Student: A tryptophan sits on one of this site's helices, with arginines nearby. The target is the tellurite resistance protein TerB from Rhizobium sp. RU36D: MLAIVRDEAAILASVSRSDGIMKPVETSAMLDYLLWRIERHGIYPTDDEAENIRRYLERLRPGPDAIDRAVRNLGNLDHRTLARMFGACVAVMDADGVRRREERNLINSLAVELTGVSLF

The binder is a nanobody, numbered sequentially along its chain: EVQLVESGGGTVQPGGSLRLSCEVSGTYFGIVAMGWDRQAPGKQRELVATIINETGKMYADSVKGRFAISRDKDKNTVYLEMNNLKPEDTAVYYCDVFYARPGRGRFKESWGQGTQVTVSS

In silico complex, binder last:
């Protein structure tokens, strides 16, 4: 089930870590989105499986190659799915109530590359 | 759960205009994306427009330049302004919302019941 969402997890984690620290509330927002994506494939994670995905996200440190791969692979998604992923990126950015310029700039850059539109 | 109520559909002549509204009510932690789909008879449902934040607006190629999506600043209502309507715009238009639920926090998508738009000469 992680293979289904690997590239989206890399994008979300890159947003969460753009200021250097992933907070628990950001991890929870990322997990909520990824679980929704997995369920859209007809797979319903158990509580233990969801906790394993959370632990994966807590350790995830995507490098430039992983981000580049994710961008290439996600270019194949339809516009509705991409819009929802970027909505989740905004939710991760806003999870602690503080918007940061680095997160905003990264989200915007990825959105222009994948969809042709900026979010901010 | 949320409830979506669409309004503003109807019958117009080609070149006419309509403004669709969708009011979102119910219990949610936060709304992440909103949009409009349409389904013409015998065709698959298609994305018309979506809005992420107040400035991230995407449109189907067939409506770009003619339709405008917008959102109330309190984020409870989404609008679709449809101008220069053509017979091929005839469809049932569905409002949709992607949102986080309170509690366990899983995201969910919901759609309205749909509102008919008919463009006929």
């Amino acid at each position: 089930m992680l293979a289904i969402v690997r590239d989206e997890a890399a994008i979300l984690a890159s947003v969460s870590r753009s200021d250097g620290i992933m907070k628990p509330v950001e991890t929870s927002a990322m997990l909520d989105y990824l679980l929704w994506r997995i369920e859209r494939h007809g797979i319903y994670p158990t509580d233990d499986e969801a906790e394993n995905i959370r632990r994966y996200l807590e350790r995830l440190r995507p490098g430039p190659d992983a981000i580049d791969r994710a961008v290439r692979n996600l270019g194949n998604l339809d516009h509705r799915t991409l819009a929802r992923m970027f909505g989740a990126c905004v939710a991760v950015m806003d999870a602690d109530g503080v918007r940061r310029r680095e997160e905003r700039n990264l989200i915007n850059s990825l959105a222009v590359e994948l969809t042709g539109v900026s979010l901010f | 759960e949320v409830q979506l109520v669409e309004s503003g559909g109807g019958t117009v002549q080609p070149g006419g205009s309509l403004r669709l509204s969708c009011e979102v009510s119910g219990t949610y932690f936060g709304i992440v994306a909103m949009g409009w789909d349409r389904q013409a008879p015998g065709k698959q449902r298609e994305l018309v427009a979506t809005i992420i934040n107040e400035t991230g607006k995407m449109y189907a190629d067939s409506v770009k330049g003619r339709f405008a999506i917008s959102r109330d600043k309190d984020k409870n209502t989404v609008y679709l302004e449809m101008n220069n309507l053509k017979p091929e715009d005839t469809a049932v238009y569905y409002c949709d919302v992607f949102y986080a639920r309170p509690g366990r926090g899983r995201f969910k998508e919901s759609w309205g019941q749909g509102t008919q738009v008919t463009v006929s000469s």

Tutor: That is TerB's W36, which the binder's CDR3 loop touches, while CDR2 lies along A83, F86 and L119. All structures and binding effects here are computed estimates, untested by experiment.

Student: Each design is compared with the best so far, the template. In CDR2, N53 hydrogen-bonds to TerB's L119 backbone and touches F120, while K57 grazes V117. True or false: N53Y with K57P changes binding very little.

Tutor: False; predicted binding deteriorates. Y53 moves to TerB's V90 and loses the hydrogen bond, and P57 makes no lasting contact. Either mutation could be responsible.

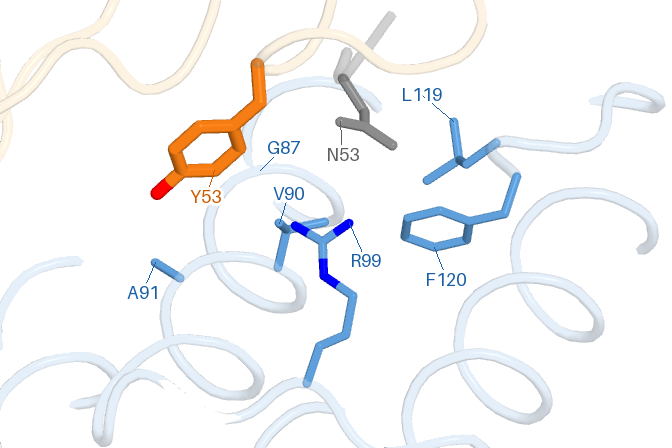
N53Y near TerB's V90, L119 and F120, with the old side chain gray, the new one orange and target residues blue. The close-ups each come from a single predicted structure, whose polar contacts are dashed; some don't hold up in repeat predictions, and the text doesn't count them.

Student: The binder's T55 also hydrogen-bonds to the L119 backbone, and G105 in CDR3 brushes TerB's D32. Is T55A with G105E neutral?

Tutor: Yes, about neutral in the model, so the template stays. A55 only skims S118 and L119, and E105 hardly reaches D32. The T55 bond may be dispensable, unless the mutations offset each other.

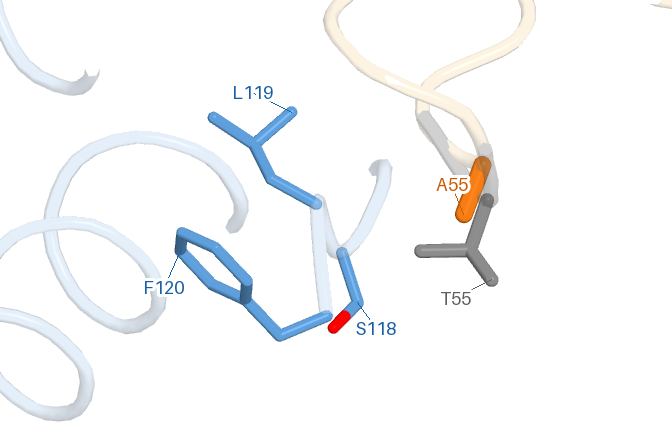
T55A beside TerB's S118, L119 and F120.

Student: Back to N53, against TerB's L119 and F120. Does N53T hurt binding?

Tutor: No, it is predicted to help, and joins the template. T53 keeps the backbone bond and packs against L119, while T55 gains a bond to the S118 backbone. Threonine's hydroxyl and methyl probably suit this partly polar, partly greasy edge.

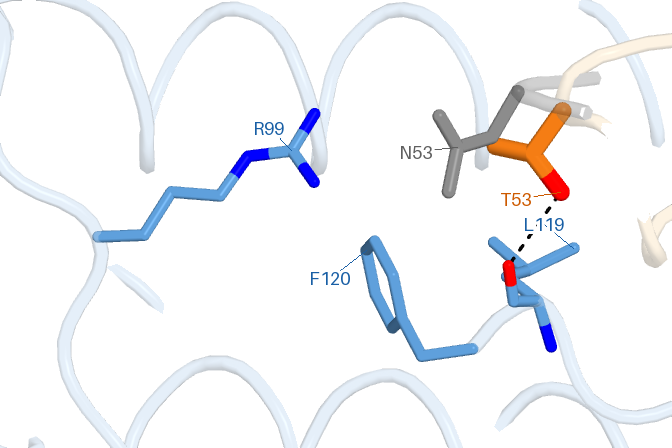
N53T with TerB's R99, L119 and F120.

Student: In CDR2, I52 rests on TerB's A83, F86 and L119, while G56 just brushes S118 and L119. What's the outcome of I52V with G56L?

Tutor: A predicted improvement, and both carry forward. V52 retains only A83, but L56 covers F86, V117 and L119. Leucine plausibly fills a hydrophobic patch that glycine left open, though the credit belongs to the pair.

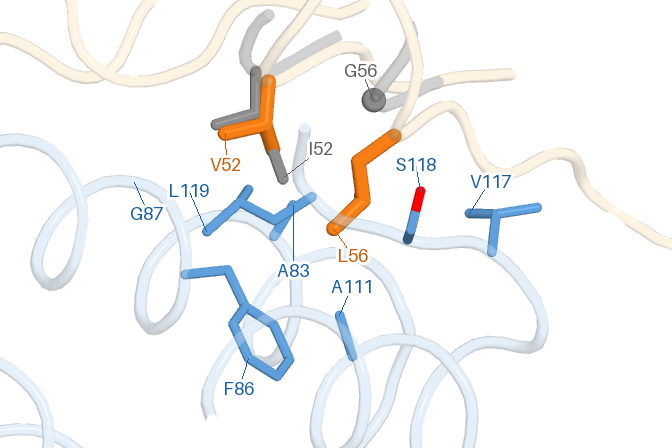
I52V and G56L among TerB's A83, F86, V117 and L119.

Student: V52 sits on A83, and F107 in CDR3 touches TerB's D32, Y33 and A88. True or false: V52I with F107L changes binding very little.

Tutor: False; modelled binding deteriorates sharply. I52 still meets A83, and L107 touches D32, Y33 and W36, but the binder's F98 loses Y33 and L56 loses V117. Removing the ring, crowding CDR2, or both may disturb neighbouring side chains.

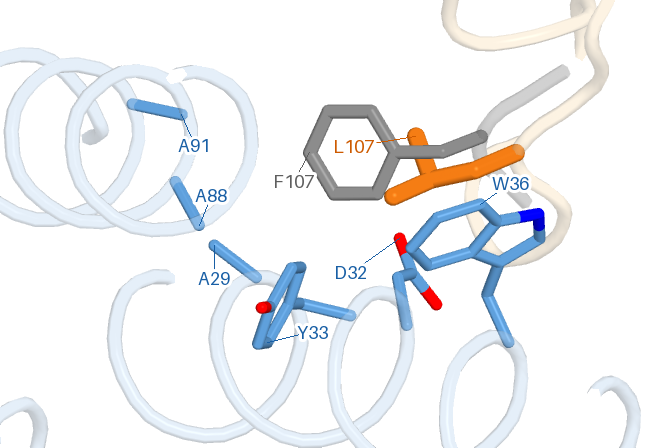
F107L near TerB's D32, Y33, W36 and A88.

Student: F98 in CDR3 lies against TerB's Y33, W36 and R84. Is F98Y neutral?

Tutor: No, it is predicted to be strongly detrimental. Y98 keeps the same partners and other residues even gain contacts, so these don't explain it. Perhaps the hydroxyl is costly to bury.

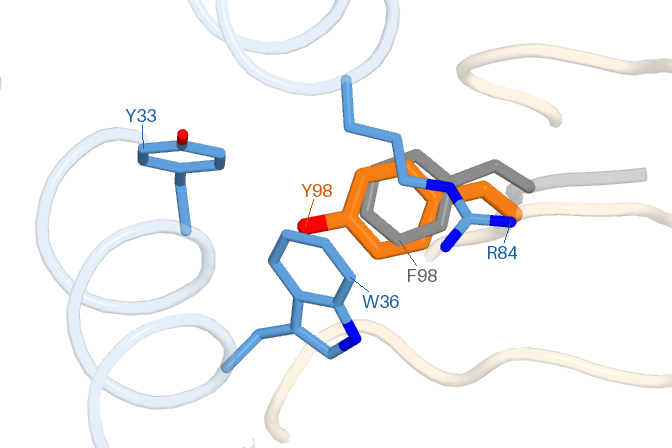
F98Y against TerB's Y33, W36 and R84.

Student: In CDR3, D96 forms a salt bridge with TerB's R80, and R106 forms one with D32 while touching L35. Does D96I with R106K hurt?

Tutor: Yes, it hurts predicted binding. I96 has no charge to offer and barely reaches R80 and R84. K106 keeps the D32 bridge but leaves L35. Both losses could contribute.

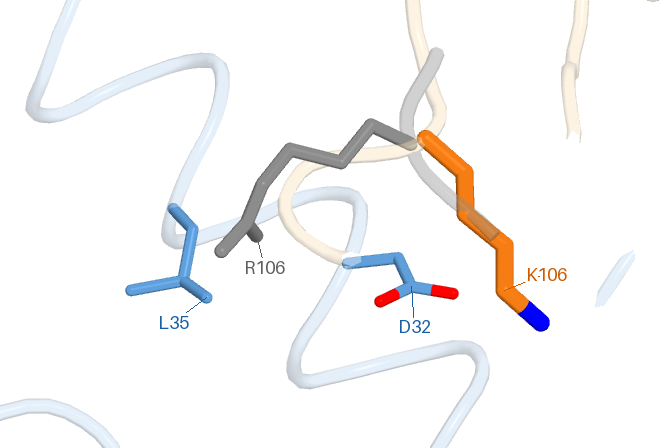
R106K near TerB's D32 and L35.

Student: T53 holds TerB's L119, and E109 in CDR3 bridges to R40 and R84. What's the outcome of T53D with E109D?

Tutor: A reduction in computed binding. D53 trades L119 for a salt bridge with TerB's R99, and the shorter D109 keeps only R84. The new charge pair apparently cannot repay the losses.

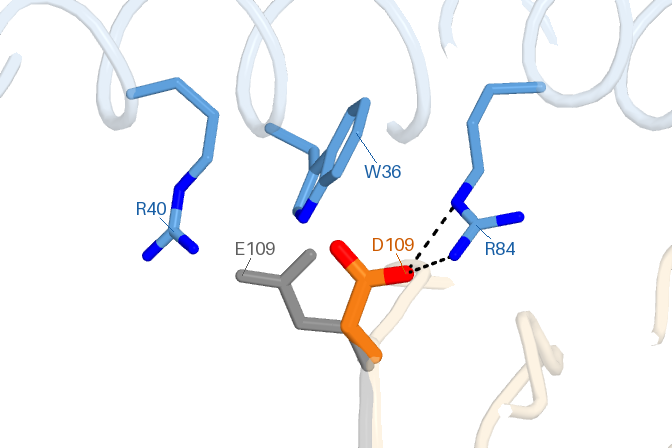
E109D with TerB's W36, R40 and R84.

Student: M58 in CDR2 nestles among TerB's H79, L82, A83 and T115, and R106 still meets D32 and L35. True or false: M58Q with R106K changes binding very little.

Tutor: False; binding is expected to deteriorate. Q58 retains only H79, and K106 scarcely meets D32. A polar amide probably fits this largely nonpolar hollow poorly, but the effects are entangled.

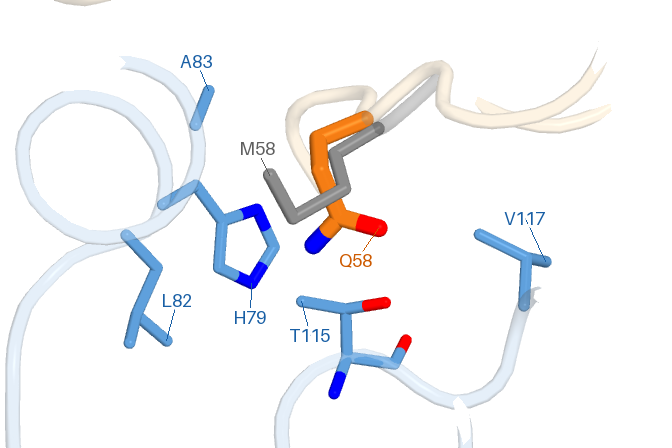
M58Q near TerB's H79, L82, A83 and T115.

Student: Again T53 holds L119, and E109 pairs with R40 and R84. Is T53Y with E109D neutral?

Tutor: No, the prediction is detrimental. D109 keeps both bridges this time, while Y53 leaves L119 for F120. That casts suspicion on the lost backbone bond without isolating it.

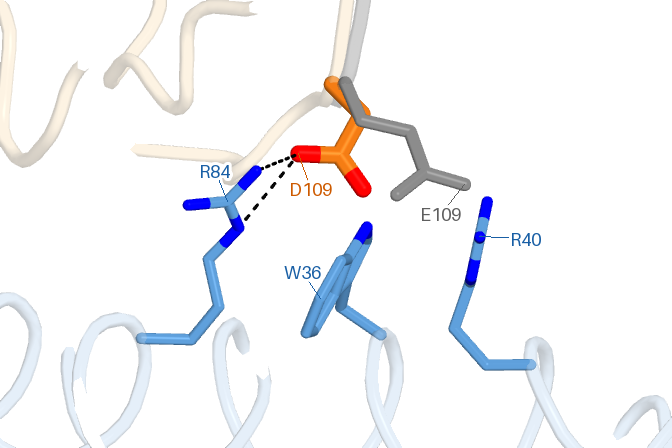
E109D beside TerB's W36, R40 and R84.

Student: G105 only grazes TerB's D32. Does G105R hurt binding?

Tutor: No, it helps in the model and enters the template. R105 forms a salt bridge with TerB's E39, lies along L35 and hydrogen-bonds to the P45 backbone, while its own backbone bonds to D32. A long, positive side chain seems well matched to this acidic stretch.

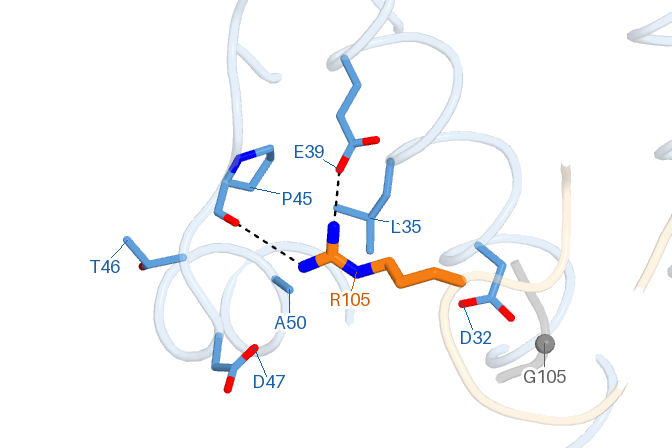
G105R near TerB's D32, L35, E39 and P45, with the old binder laid onto the new pose.

Student: R106 now packs against TerB's A29 and D32, holding D32 by a salt bridge and a backbone hydrogen bond. What's the outcome of R106K alone?

Tutor: A predicted reduction. K106 merely touches D32, and the binder's F107 loses A91. The charge is unchanged, so arginine's reach and broad guanidinium group likely matter. This mutation may also account for some of the earlier paired losses.

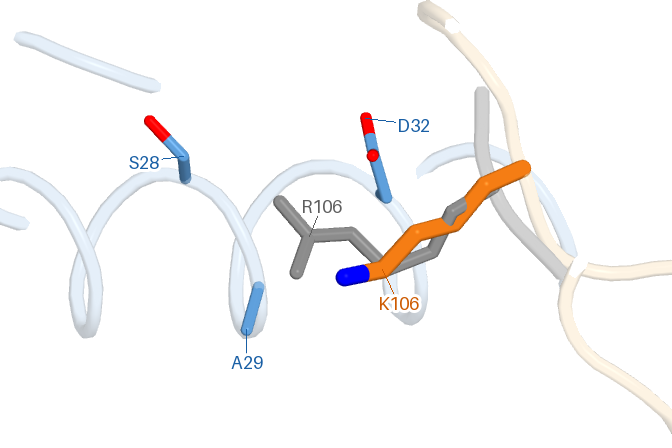
R106K with TerB's S28, A29 and D32.

Student: On this template M58 still contacts H79, L82, A83 and T115, and R106 grips A29 and D32. True or false: M58Q with R106K changes binding very little.

Tutor: False; computed binding falls steeply. Q58 hydrogen-bonds to H79 and the T115 backbone but abandons L82 and A83, and K106 loses its bonds to D32. The drop exceeds that of R106K alone, suggesting that polar bonds cannot replace methionine's packing.

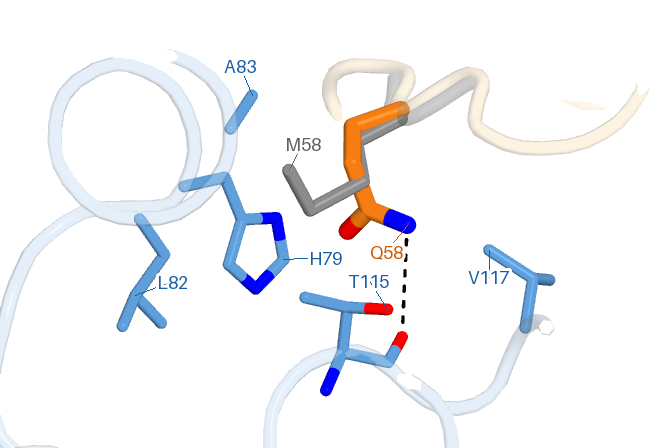
M58Q among TerB's H79, L82, A83 and T115.

Student: With T53 on TerB's L119 and R106 on A29 and D32, is T53D with R106K neutral?

Tutor: No, it's detrimental in the model. D53 again swaps L119 for R99, and K106 only touches D32. Lysine alone already costs something, so all we learn is that aspartate doesn't rescue it.

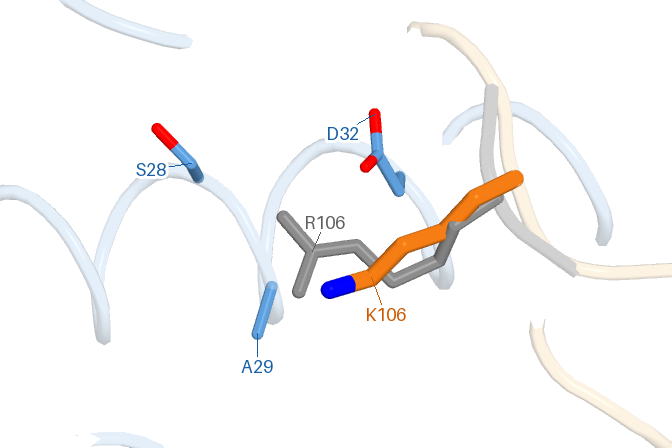
R106K beside TerB's S28, A29 and D32.

Student: In CDR2, L56 covers TerB's F86, V117 and L119, and Y59 bonds through its backbone to H79. Does L56V with Y59G hurt?

Tutor: Yes, predicted binding suffers. G59 keeps the backbone bond, but V56 reaches only L119. Valine is probably too short for the patch, although glycine might also loosen the binder.

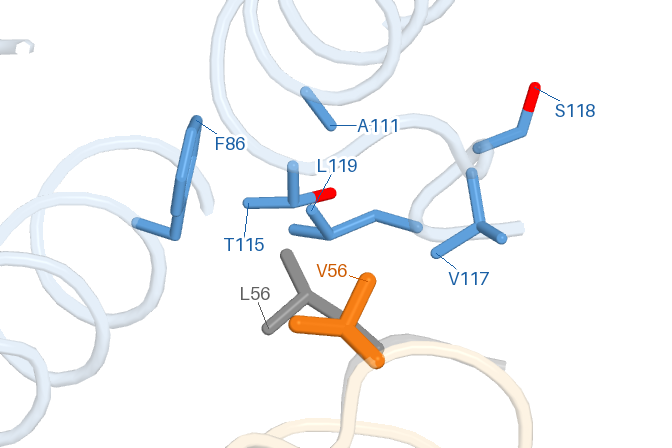
L56V near TerB's F86, V117 and L119.

Student: D96 now bridges to both R80 and R84 of TerB. What's the outcome of D96K?

Tutor: A large predicted reduction. K96 puts a positive charge beside those arginines, presumably turning attraction into repulsion. That fits the earlier loss in the design carrying uncharged isoleucine here.

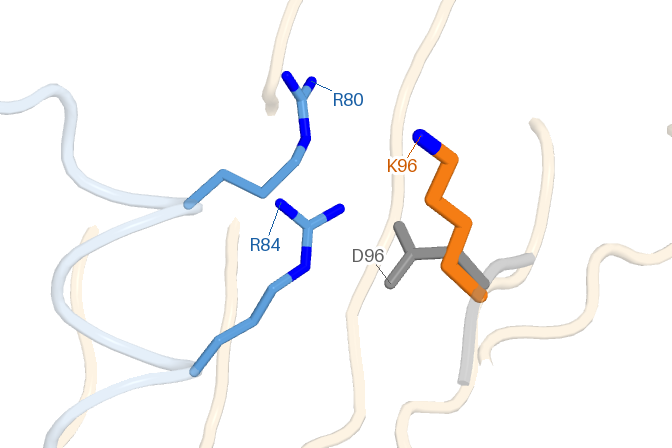
D96K facing TerB's R80 and R84.

Student: M58 fills its hollow by H79, L82, A83 and T115, and R105 engages D32, L35, E39 and P45. True or false: M58I with R105S changes binding very little.

Tutor: False; modelled binding deteriorates greatly. I58 keeps only H79, and S105 barely reaches D32. Being hydrophobic may not suffice at 58 without methionine's flexible length, though losing R105 could explain much of the drop.

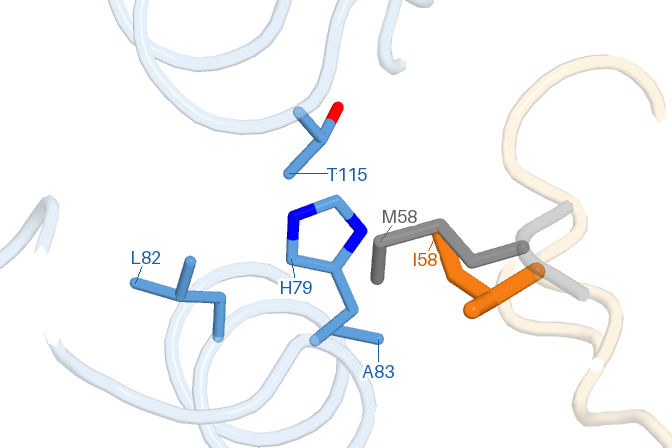
M58I with TerB's H79, L82, A83 and T115.

Student: Which design is best overall?

Tutor: The one carrying I52V, N53T, G56L and G105R, predicted to bind far better than the start, with a confidently modelled interface: EVQLVESGGGTVQPGGSLRLSCEVSGTYFGIVAMGWDRQAPGKQRELVATIVTETLKMYADSVKGRFAISRDKDKNTVYLEMNNLKPEDTAVYYCDVFYARPGRRRFKESWGQGTQVTVSS

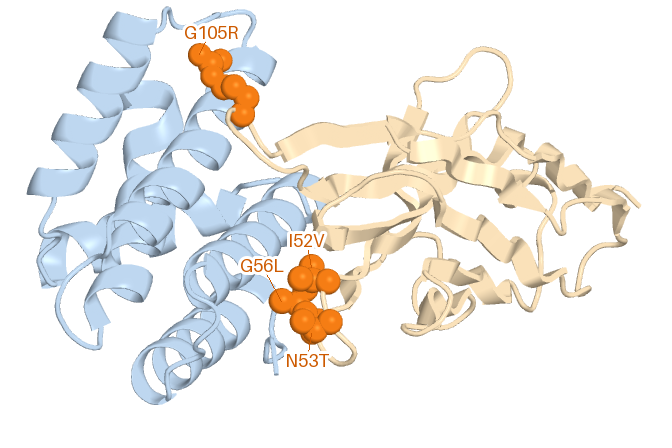
The final complex, with TerB pale blue, the binder pale orange and side chains that differ from the start as orange spheres.

Student: So what does TerB want from a binder?

Tutor: In CDR2, the predictions favor compact threonine at 53 against TerB's L119 backbone, valine at 52 paired with leucine at 56 over the A83, F86 and L119 patch, and methionine at 58 reaching L82 and A83.

In CDR3, they favor phenylalanine at 98, and probably 107, against Y33 and W36. Charges should complement the target: acids at 96 and 109, alongside framework D37, face R40, R80 and R84, while arginines at 105 and 106 meet E39 and D32.

They disfavor a positive charge at 96, tyrosine at 98 and lysine at 106. Less certainly, since these mutations come in pairs, avoid tyrosine or aspartate at 53, a shorter side chain at 56, and glutamine or isoleucine at 58.